Editing a minibinder against an endonuclease domain-containing protein

The target was an endonuclease domain-containing protein from Alteromonadales, possibly a single domain of it: MGYPAYHYENIRDNRVSDLEALFTQQLKALKLPVAEREFRFHPRRRWRFDFAWPELKLAVEVEGGIESHGKPRTINGKQVQLKSRHLTAKGFQEDCVKYNAAAVMGWKVLRFSGAMVRRGEAIEQIESALRALG

The starting design was a minibinder of 86 residues: DDEGSDEERYERYLRELAERAARAVRRSGDPEAAARELARAFREAASRFPDPAGALGFLLRNLRRLGVFPHVREAFSEVLLALARQ

Structure prediction before any mutation:
């Protein structure tokens, strides 16, 4: 049976914290500008970005749990598949609202998986973005 | 003696280490495997550096300057994470 949401949520929370710490260390190691953490960008909503450079309207979101998402199991995993698809669809819709609002407000939001952060691809793209926008 | 002179020698040592590492990566038939070996060696030697995280940052900036960052970024990111957990 694929992955119980409860177990993955615990692992994702811990791994997301590690991934954000790693990205912070990558910024420091390359002497890139310090980002504001958990930045609230909307006047009325409680949305925040994991990392932001507000003067550039550049933001980073680190997406945990993507690597643990496997293909849904059929029949016996019907509830698991239905719960995962339901949670994914709801989460996707909530993300659409948040990121569309950010885009309308002029934010350049870059989203990276945990693998991209661990491979150093995220920091490489952010360095390029900072150089282009600075 | 002169603390500034000792710092200059240390930075030269690290720069030369980065240059040797970059050459090893470029000459390798499998640059990512070479990077993993170099990262493993750095990790094993980390306690000998007075500031392992700072030394790693300096090495990475030089490896970036030397054009091999795409090959080393993953292996050394894992070292950064390991050092941060200490």
């Amino acid at each position: 049976m694929g992955y119980p949401a409860y177990h993955y949520e615990n692992i994702r929370d811990n791994r997301v914290s590690d991934l954000e710490a790693l990205f912070t260390q990558q910024l420091k190691a390359l002497k890139l500008p310090v980002a504001e953490r958990e930045f609230r960008f909307h006047p009325r909503r409680r949305w925040r970005f994991d990392f932001a450079w507000p003067e550039l309207k550049l933001a980073v979101e680190v997406e945990g749990g993507i690597e643990s998402h496997g293909k849904p199991r059929t029949i016996n995993g019907k509830q698991v598949q239905l719960k995962s698809r339901h949670l994914t669809a709801k989460g996707f819709q909530e993300d659409c609202v948040k990121y569309n609002a950010a885009a309308v407000m002029g934010w350049k939001v870059l989203r990276f998986s945990g693998a991209m952060v661990r491979r150093g691809e995220a920091i490489e793209q952010i360095e390029s973005a900072l150089r282009a926008l600075g | 003696d002169d603390e500034g002179s000792d710092e200059e020698r240390y930075e030269r040592y690290l720069r030369e280490l980065a240059e040797r590492a970059a050459r090893a990566v470029r000459r390798s038939g499998d640059p990512e495997a070479a990077a993993r070996e170099l990262a493993r060696a750095f990790r094993e030697a980390a306690s000998r550096f007075p500031d392992p995280a700072g030394a790693l940052g300096f090495l990475l900036r030089n490896l970036r300057r030397l054009g091999v960052f795409p090959h080393v970024r993953e292996a050394f990111s894992e070292v950064l994470l390991a050092l941060a957990r200490q």

The site on the target comprised a helical stretch from L22 to L30, the loop residue K31 just beyond it, and a mostly helical patch from R118 to E127. The binder faced it mainly with helices 3 and 4. All structures and outcomes were determined by computation and not by experiment. Each mutant was compared with the parent sequence, meaning the best design up to that point.

The first mutant carried A53→L in helix 3, which was predicted to make the binder superior to the parent sequence. Alanine had no steady contact with the target, whereas the longer leucine just grazed target Q25. It may have added a little buried surface, though so light a touch explains little. The edit was kept.

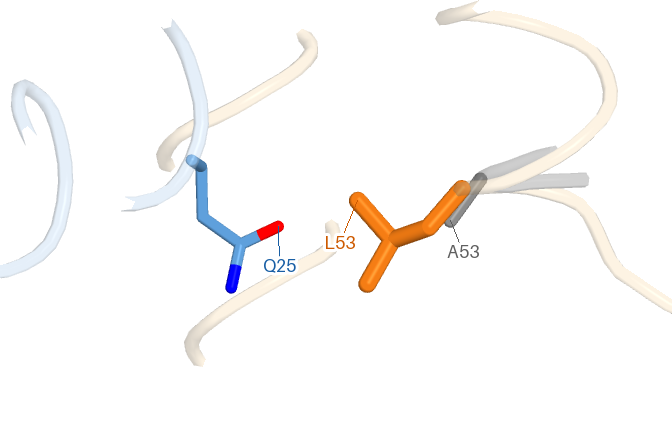
A53→L beside target Q25, with the old side chain in gray, the new one in orange and target residues in blue. Only one of the repeated predictions is pictured each time, with dashes for its possible hydrogen bonds; only those that persist from model to model count as bonds in the text.

Introducing R73→Q into helix 4 sharply decreased the predicted affinity. Arginine had lain against target R119, G120 and E121, hydrogen-bonded to the R119 backbone and formed a salt bridge with E124, despite sitting near the like charge of R119. With glutamine, no reliable binding pose emerged. It may have given up the salt bridge while still taking up room with a poorly matched polar tip.

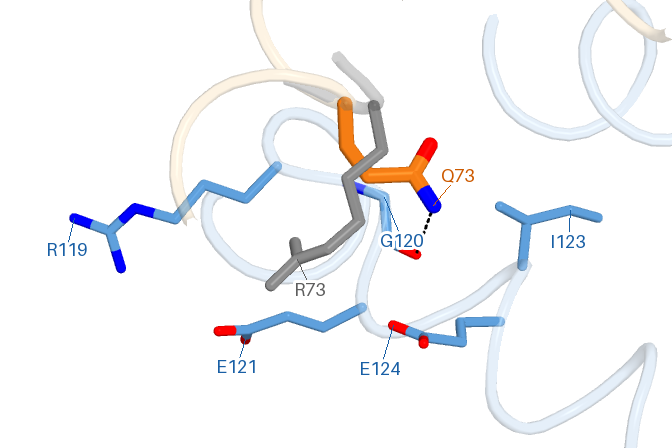
R73→Q with target R119, G120, E121, I123 and E124.

In the calculations, S77→R in helix 4 appeared to compromise binding severely. The small serine had rested on target L22 and hydrogen-bonded to Q26, but the mutant could not be placed with confidence. Arginine was probably too long for this spot, and it would have brought positive charge toward target R118 and R119.

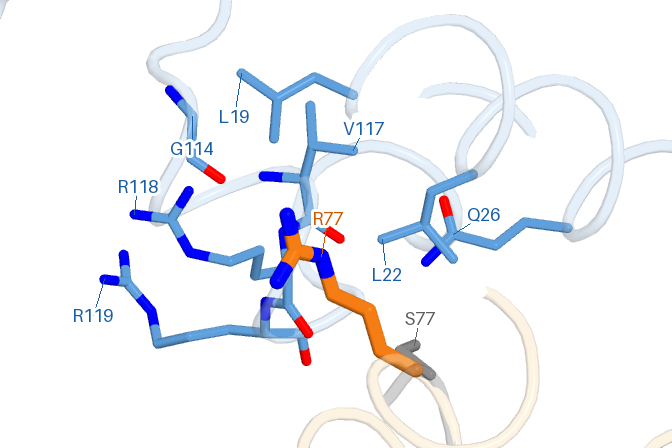
S77→R laid onto the parent's pose, with target L22, Q26, R118 and R119 among the residues drawn.

Given L80→Q, also in helix 4, the binder was expected to bind far worse. Leucine had packed against target Q25, Q26 and A29, and without it the pose became uncertain. Although two of those partners are polar, their side chains have hydrocarbon stems, which presumably favored a nonpolar neighbor.

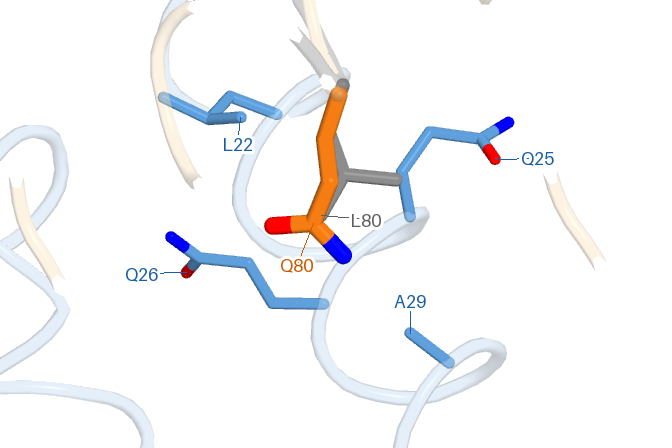
L80→Q with target L22, Q25, Q26 and A29.

R61→I in helix 3 made the modelled binding much inferior to that of the parent sequence. Arginine had stretched along target A29, L30 and K31 and hydrogen-bonded to the A29 backbone. Isoleucine removed a like charge near K31 but gave no dependable complex, probably because it has neither the reach nor a hydrogen-bond donor in its side chain.

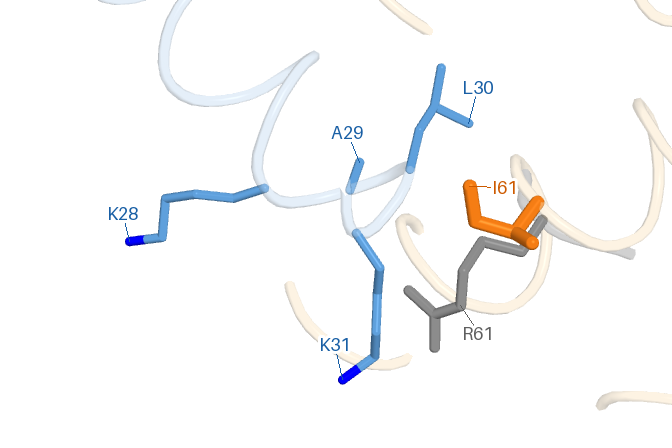
R61→I laid onto the parent's pose, with target K28, A29, L30 and K31.

Introducing F69→V/E74→A/S77→T greatly lowered the computed affinity. F69, in the loop between helices 3 and 4, had covered target L30, I123 and E124. In helix 4, E74 had leaned on target R119 with a hydrogen bond between their backbones, and S77 had bonded to Q26. The mutant found no convincing pose. Lost aromatic bulk, lost negative charge or threonine's branch could each have contributed.

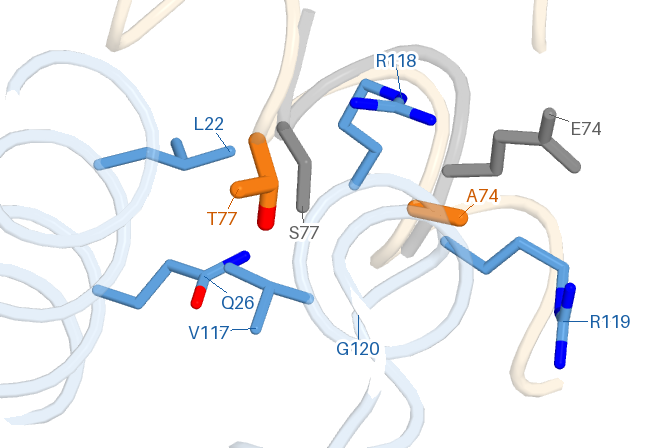
S77→T and E74→A laid onto the parent's pose, with nearby target residues including L22, Q26, R118 and R119.

F69→S/A82→R/A84→P appeared to weaken predicted binding drastically. Serine lost the packing of F69, proline lost the contact of A84 with target Q25, and position 82 stayed clear of the target. The binder shifted, with its R61 trading the bond to target A29 for a salt bridge with E127. Proline may also have distorted helix 4, but no single edit could be blamed.

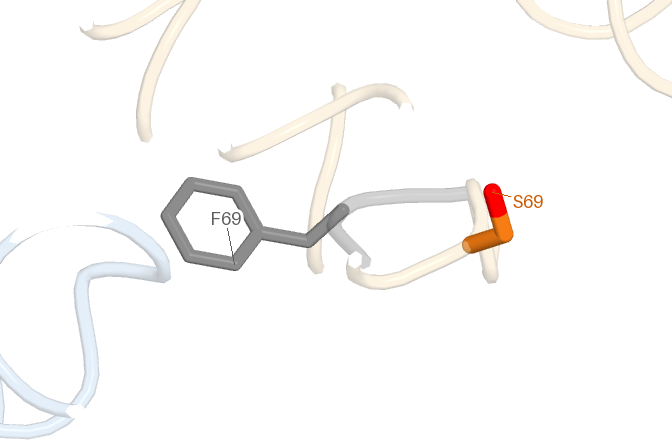
F69→S, with the old binder laid onto the new pose and no target residue close enough to draw.

With R73→G, the binder was expected to bind the target better. Glycine gave up arginine's salt bridge and hydrogen bond and only brushed target R118, R119 and G120. The binder settled differently: its D51 formed a salt bridge with target K31, L53 reached A29 and L60 reached L30, while R61 left K31 and lost its bond to A29. Since glutamine had not helped, removing the positive charge was evidently not enough, and the freed space may have allowed the new seating. This mutant became the parent sequence.

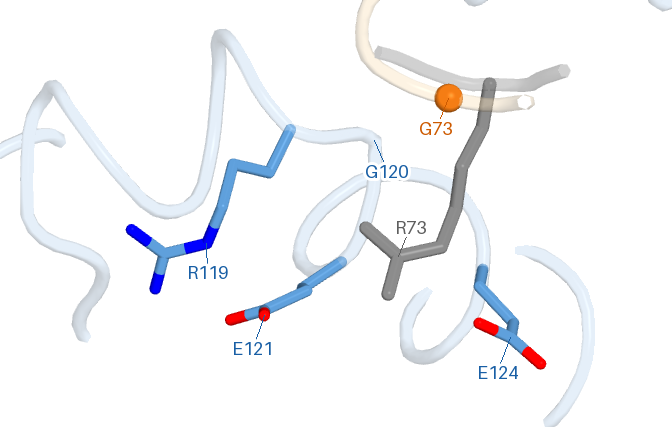
R73→G with target R119, G120, E121 and E124.

S5→E/G73→Y/S77→N was predicted to make the binder superior to that parent. Tyrosine spread across target R119, G120, I123 and E124 and hydrogen-bonded to E124, a plausible fit for a flat ring with a polar tip. Asparagine preserved what serine had in the shifted pose: contact with target L22 and hydrogen bonds to Q26 and the R118 backbone. Position 5, in helix 1, touched the target in neither form. This mutant alone could not apportion the credit, and all three edits were carried forward.

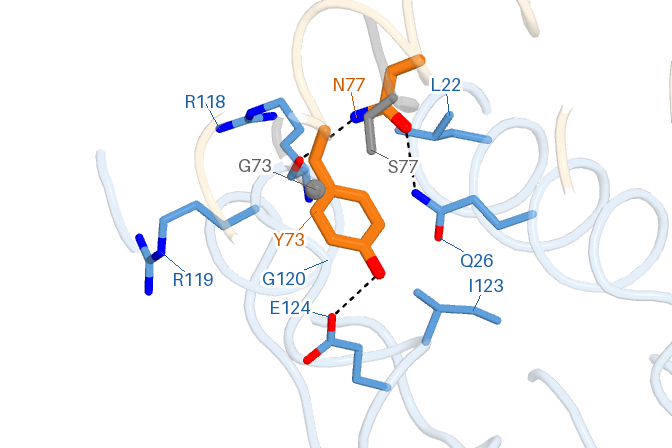
S77→N and G73→Y with target L22, Q26, R118, R119, G120, I123 and E124.

Introducing A82→E left the predicted affinity essentially unchanged. Although this position lay in helix 4, neither residue made steady contact with the target, so the new charge had no evident partner there. The edit was not kept.

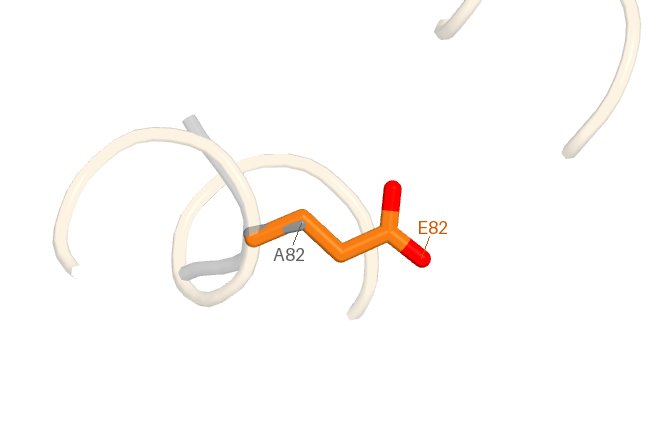
A82→E, with no target residue close enough to draw.

In the model, R64→Y in helix 3 appeared to compromise binding. Arginine's salt bridge with target E127 gave way to tyrosine resting against E124, and binder L60 came off target L30. A neutral ring was probably a poor exchange for a positive charge facing these acidic residues.

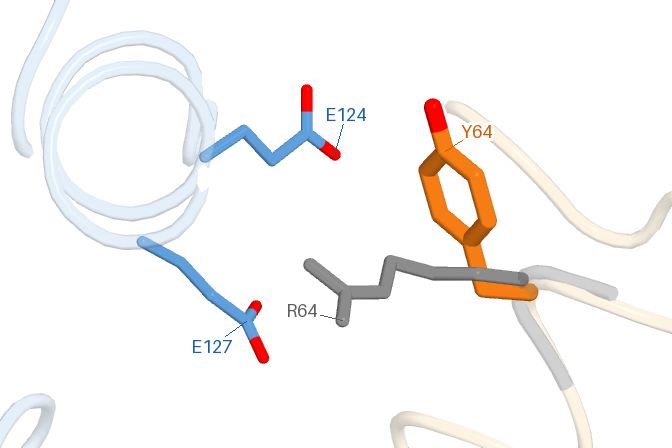
R64→Y with target E124 and E127.

Given G57→D in helix 3, the binder was expected to bind much worse. Both residues only skimmed target A29 and L30, but the surrounding packing suffered: binder L60 and R61 lost contact with L30, and F76 with A29. A charged side chain so near this nonpolar patch may have held the helices apart.

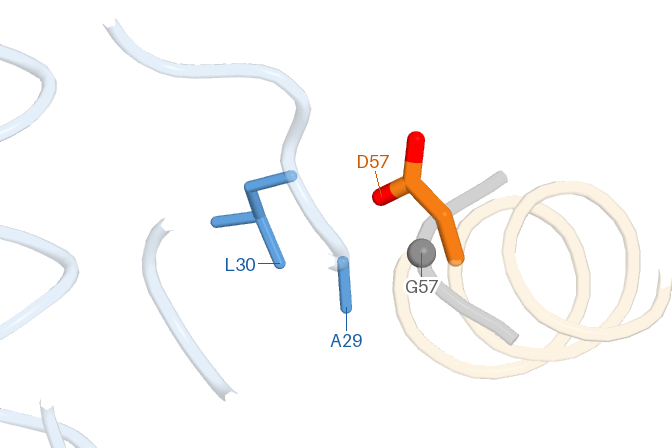
G57→D with target A29 and L30.

P31→A/A39→P/N62→S left the binder on par with the parent sequence in predicted binding. Positions 31 and 39 in helix 2 and position 62 in helix 3 had no lasting target contact before or after. Proline inside a helix can still endanger the fold, so a neutral result did not show it to be harmless. These edits were dropped.

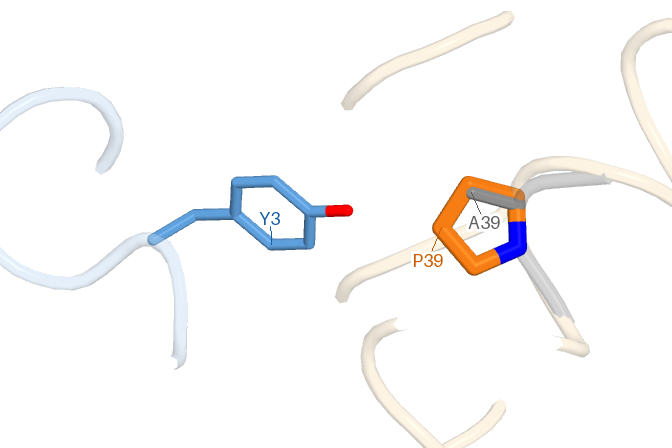
A39→P near target Y3, with the old binder laid onto the new pose.

Introducing G57→M/R61→E/R64→V into helix 3 cut the computed affinity steeply, and no trustworthy pose remained. In the parent, both arginines formed salt bridges with target E127, and R61 also lay on L30 and hydrogen-bonded to its backbone. The edits removed both positive charges, set a negative one near E127 and put bulk where glycine had sat close to the target. Any of these could have mattered.

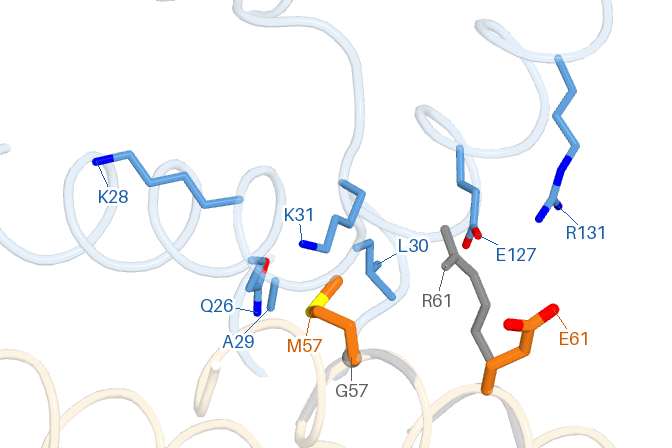
R61→E and G57→M laid onto the parent's pose, with target residues including A29, L30, K31 and E127.

Y73→W appeared to do severe damage to modelled binding. Tryptophan still hydrogen-bonded to target E124 and touched G120 and I123, but it left R119 and reached toward Q26 and L30. Binder N77 lost its bond to Q26, and L60 and F76 lost their packing on L30 and A29. The larger ring seemed to unsettle its neighbors, a cost that new contacts from binder E74 and L80 did not offset.

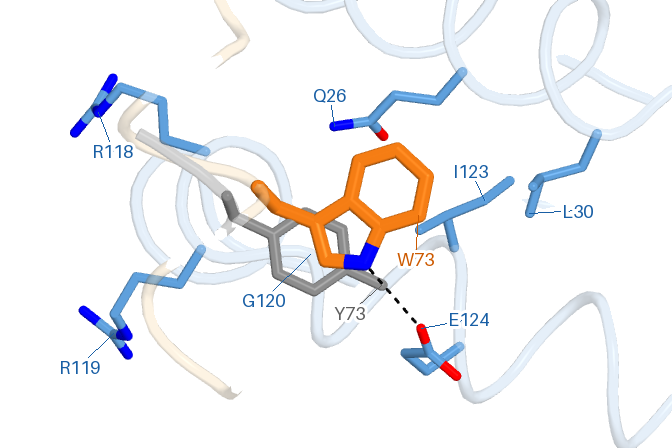
Y73→W with target Q26, L30, R118, R119, G120, I123 and E124.

With the reversion N77→S, the binder was predicted to bind far worse. Serine still touched target L22 but made neither hydrogen bond, to Q26 or to the R118 backbone, and binder Y73 lost its hold on E124. Serine had made both bonds when position 73 was glycine, so asparagine's extra reach probably mattered specifically alongside tyrosine.

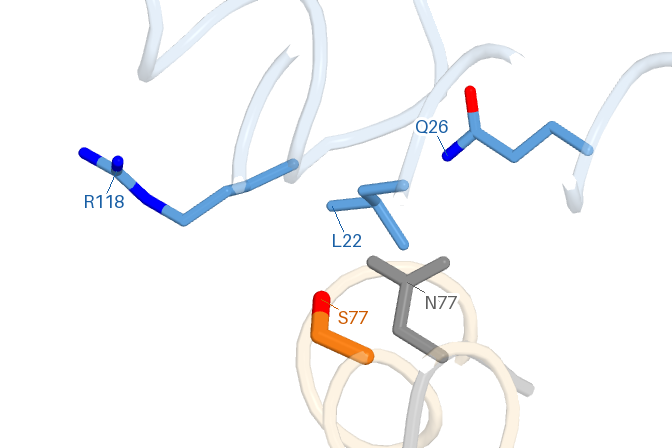
N77→S with target L22, Q26 and R118.

Y10→V in helix 1 made the binder inferior to the parent sequence in computed binding. Neither residue made steady contact with the target, yet binder L60 left target L30 and Y73 left E124, while L80 and L81 gained contacts. Direct contacts at position 10 did not explain the result; the tyrosine may have supported the binder's own fold.

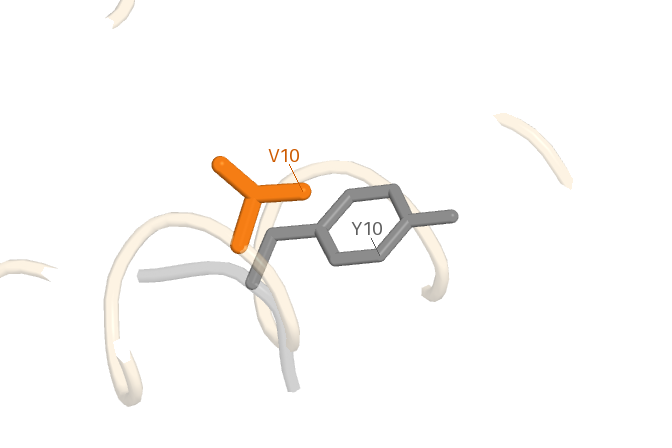
Y10→V, with no target residue close enough to draw.

Introducing L53→I/R61→L/L81→I decreased the predicted affinity greatly and left the pose unresolved. Binder L53 had packed on target K28 and A29, and L81 on L22, fits that isoleucine's different branching might have disturbed. Leucine at 61 could supply neither the hydrogen bond to the L30 backbone nor the salt bridge with E127. That echoed R61→I, although the three edits were not separated.

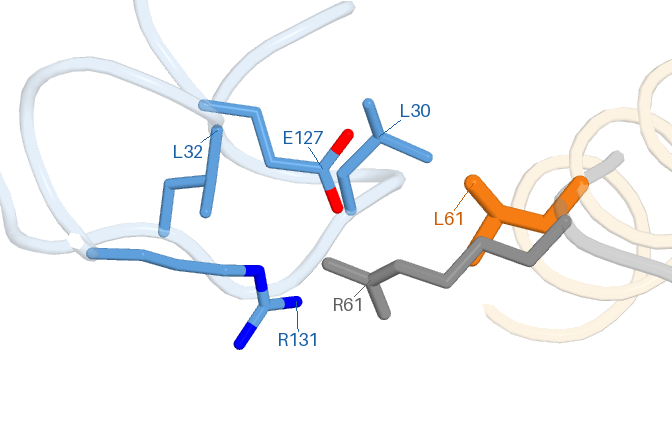
R61→L with target L30, L32, E127 and R131.

The best design overall carried S5→E/A53→L/R73→Y/S77→N relative to the start. It was predicted to bind far better than the starting design, with a confidently modelled interface, and its sequence was: DDEGEDEERYERYLRELAERAARAVRRSGDPEAAARELARAFREAASRFPDPLGALGFLLRNLRRLGVFPHVYEAFNEVLLALARQ

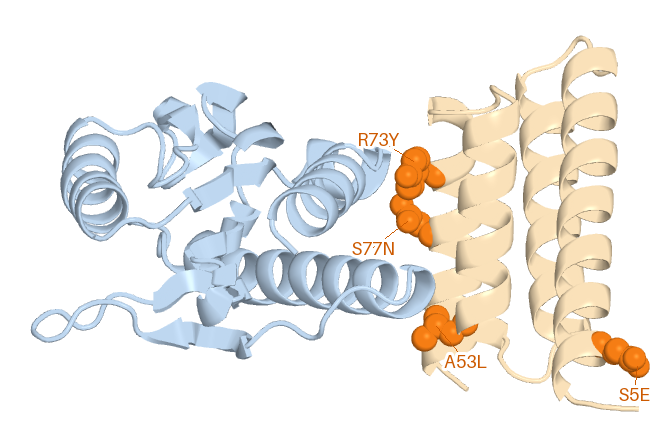
The final complex, with the target in pale blue, the binder in pale orange and the side chains that differ from the start as orange spheres.

For this target, the predictions favored nonpolar packing along the helix from L22 to L30, supplied by binder L53, L60, F76, L80, L81 and A84, with glycine at 57 leaving room for a close approach. They favored complementary charges around that patch: binder D51 against target K31, and R61 and R64 against E127, with R61 also bonding to the target backbone. In helix 4, they favored tyrosine at 73, covering target R119 to E124, paired with asparagine at 77, bridging Q26 and the R118 backbone.

The predictions argued against replacing either of those arginines, against aspartate at 57 or glutamine at 80, and against glutamine or tryptophan at 73. At 77 they disfavored arginine, and also serine once Y73 was present. Edits away from the interface brought no predicted gain on their own, and binder Y10 was best left in place.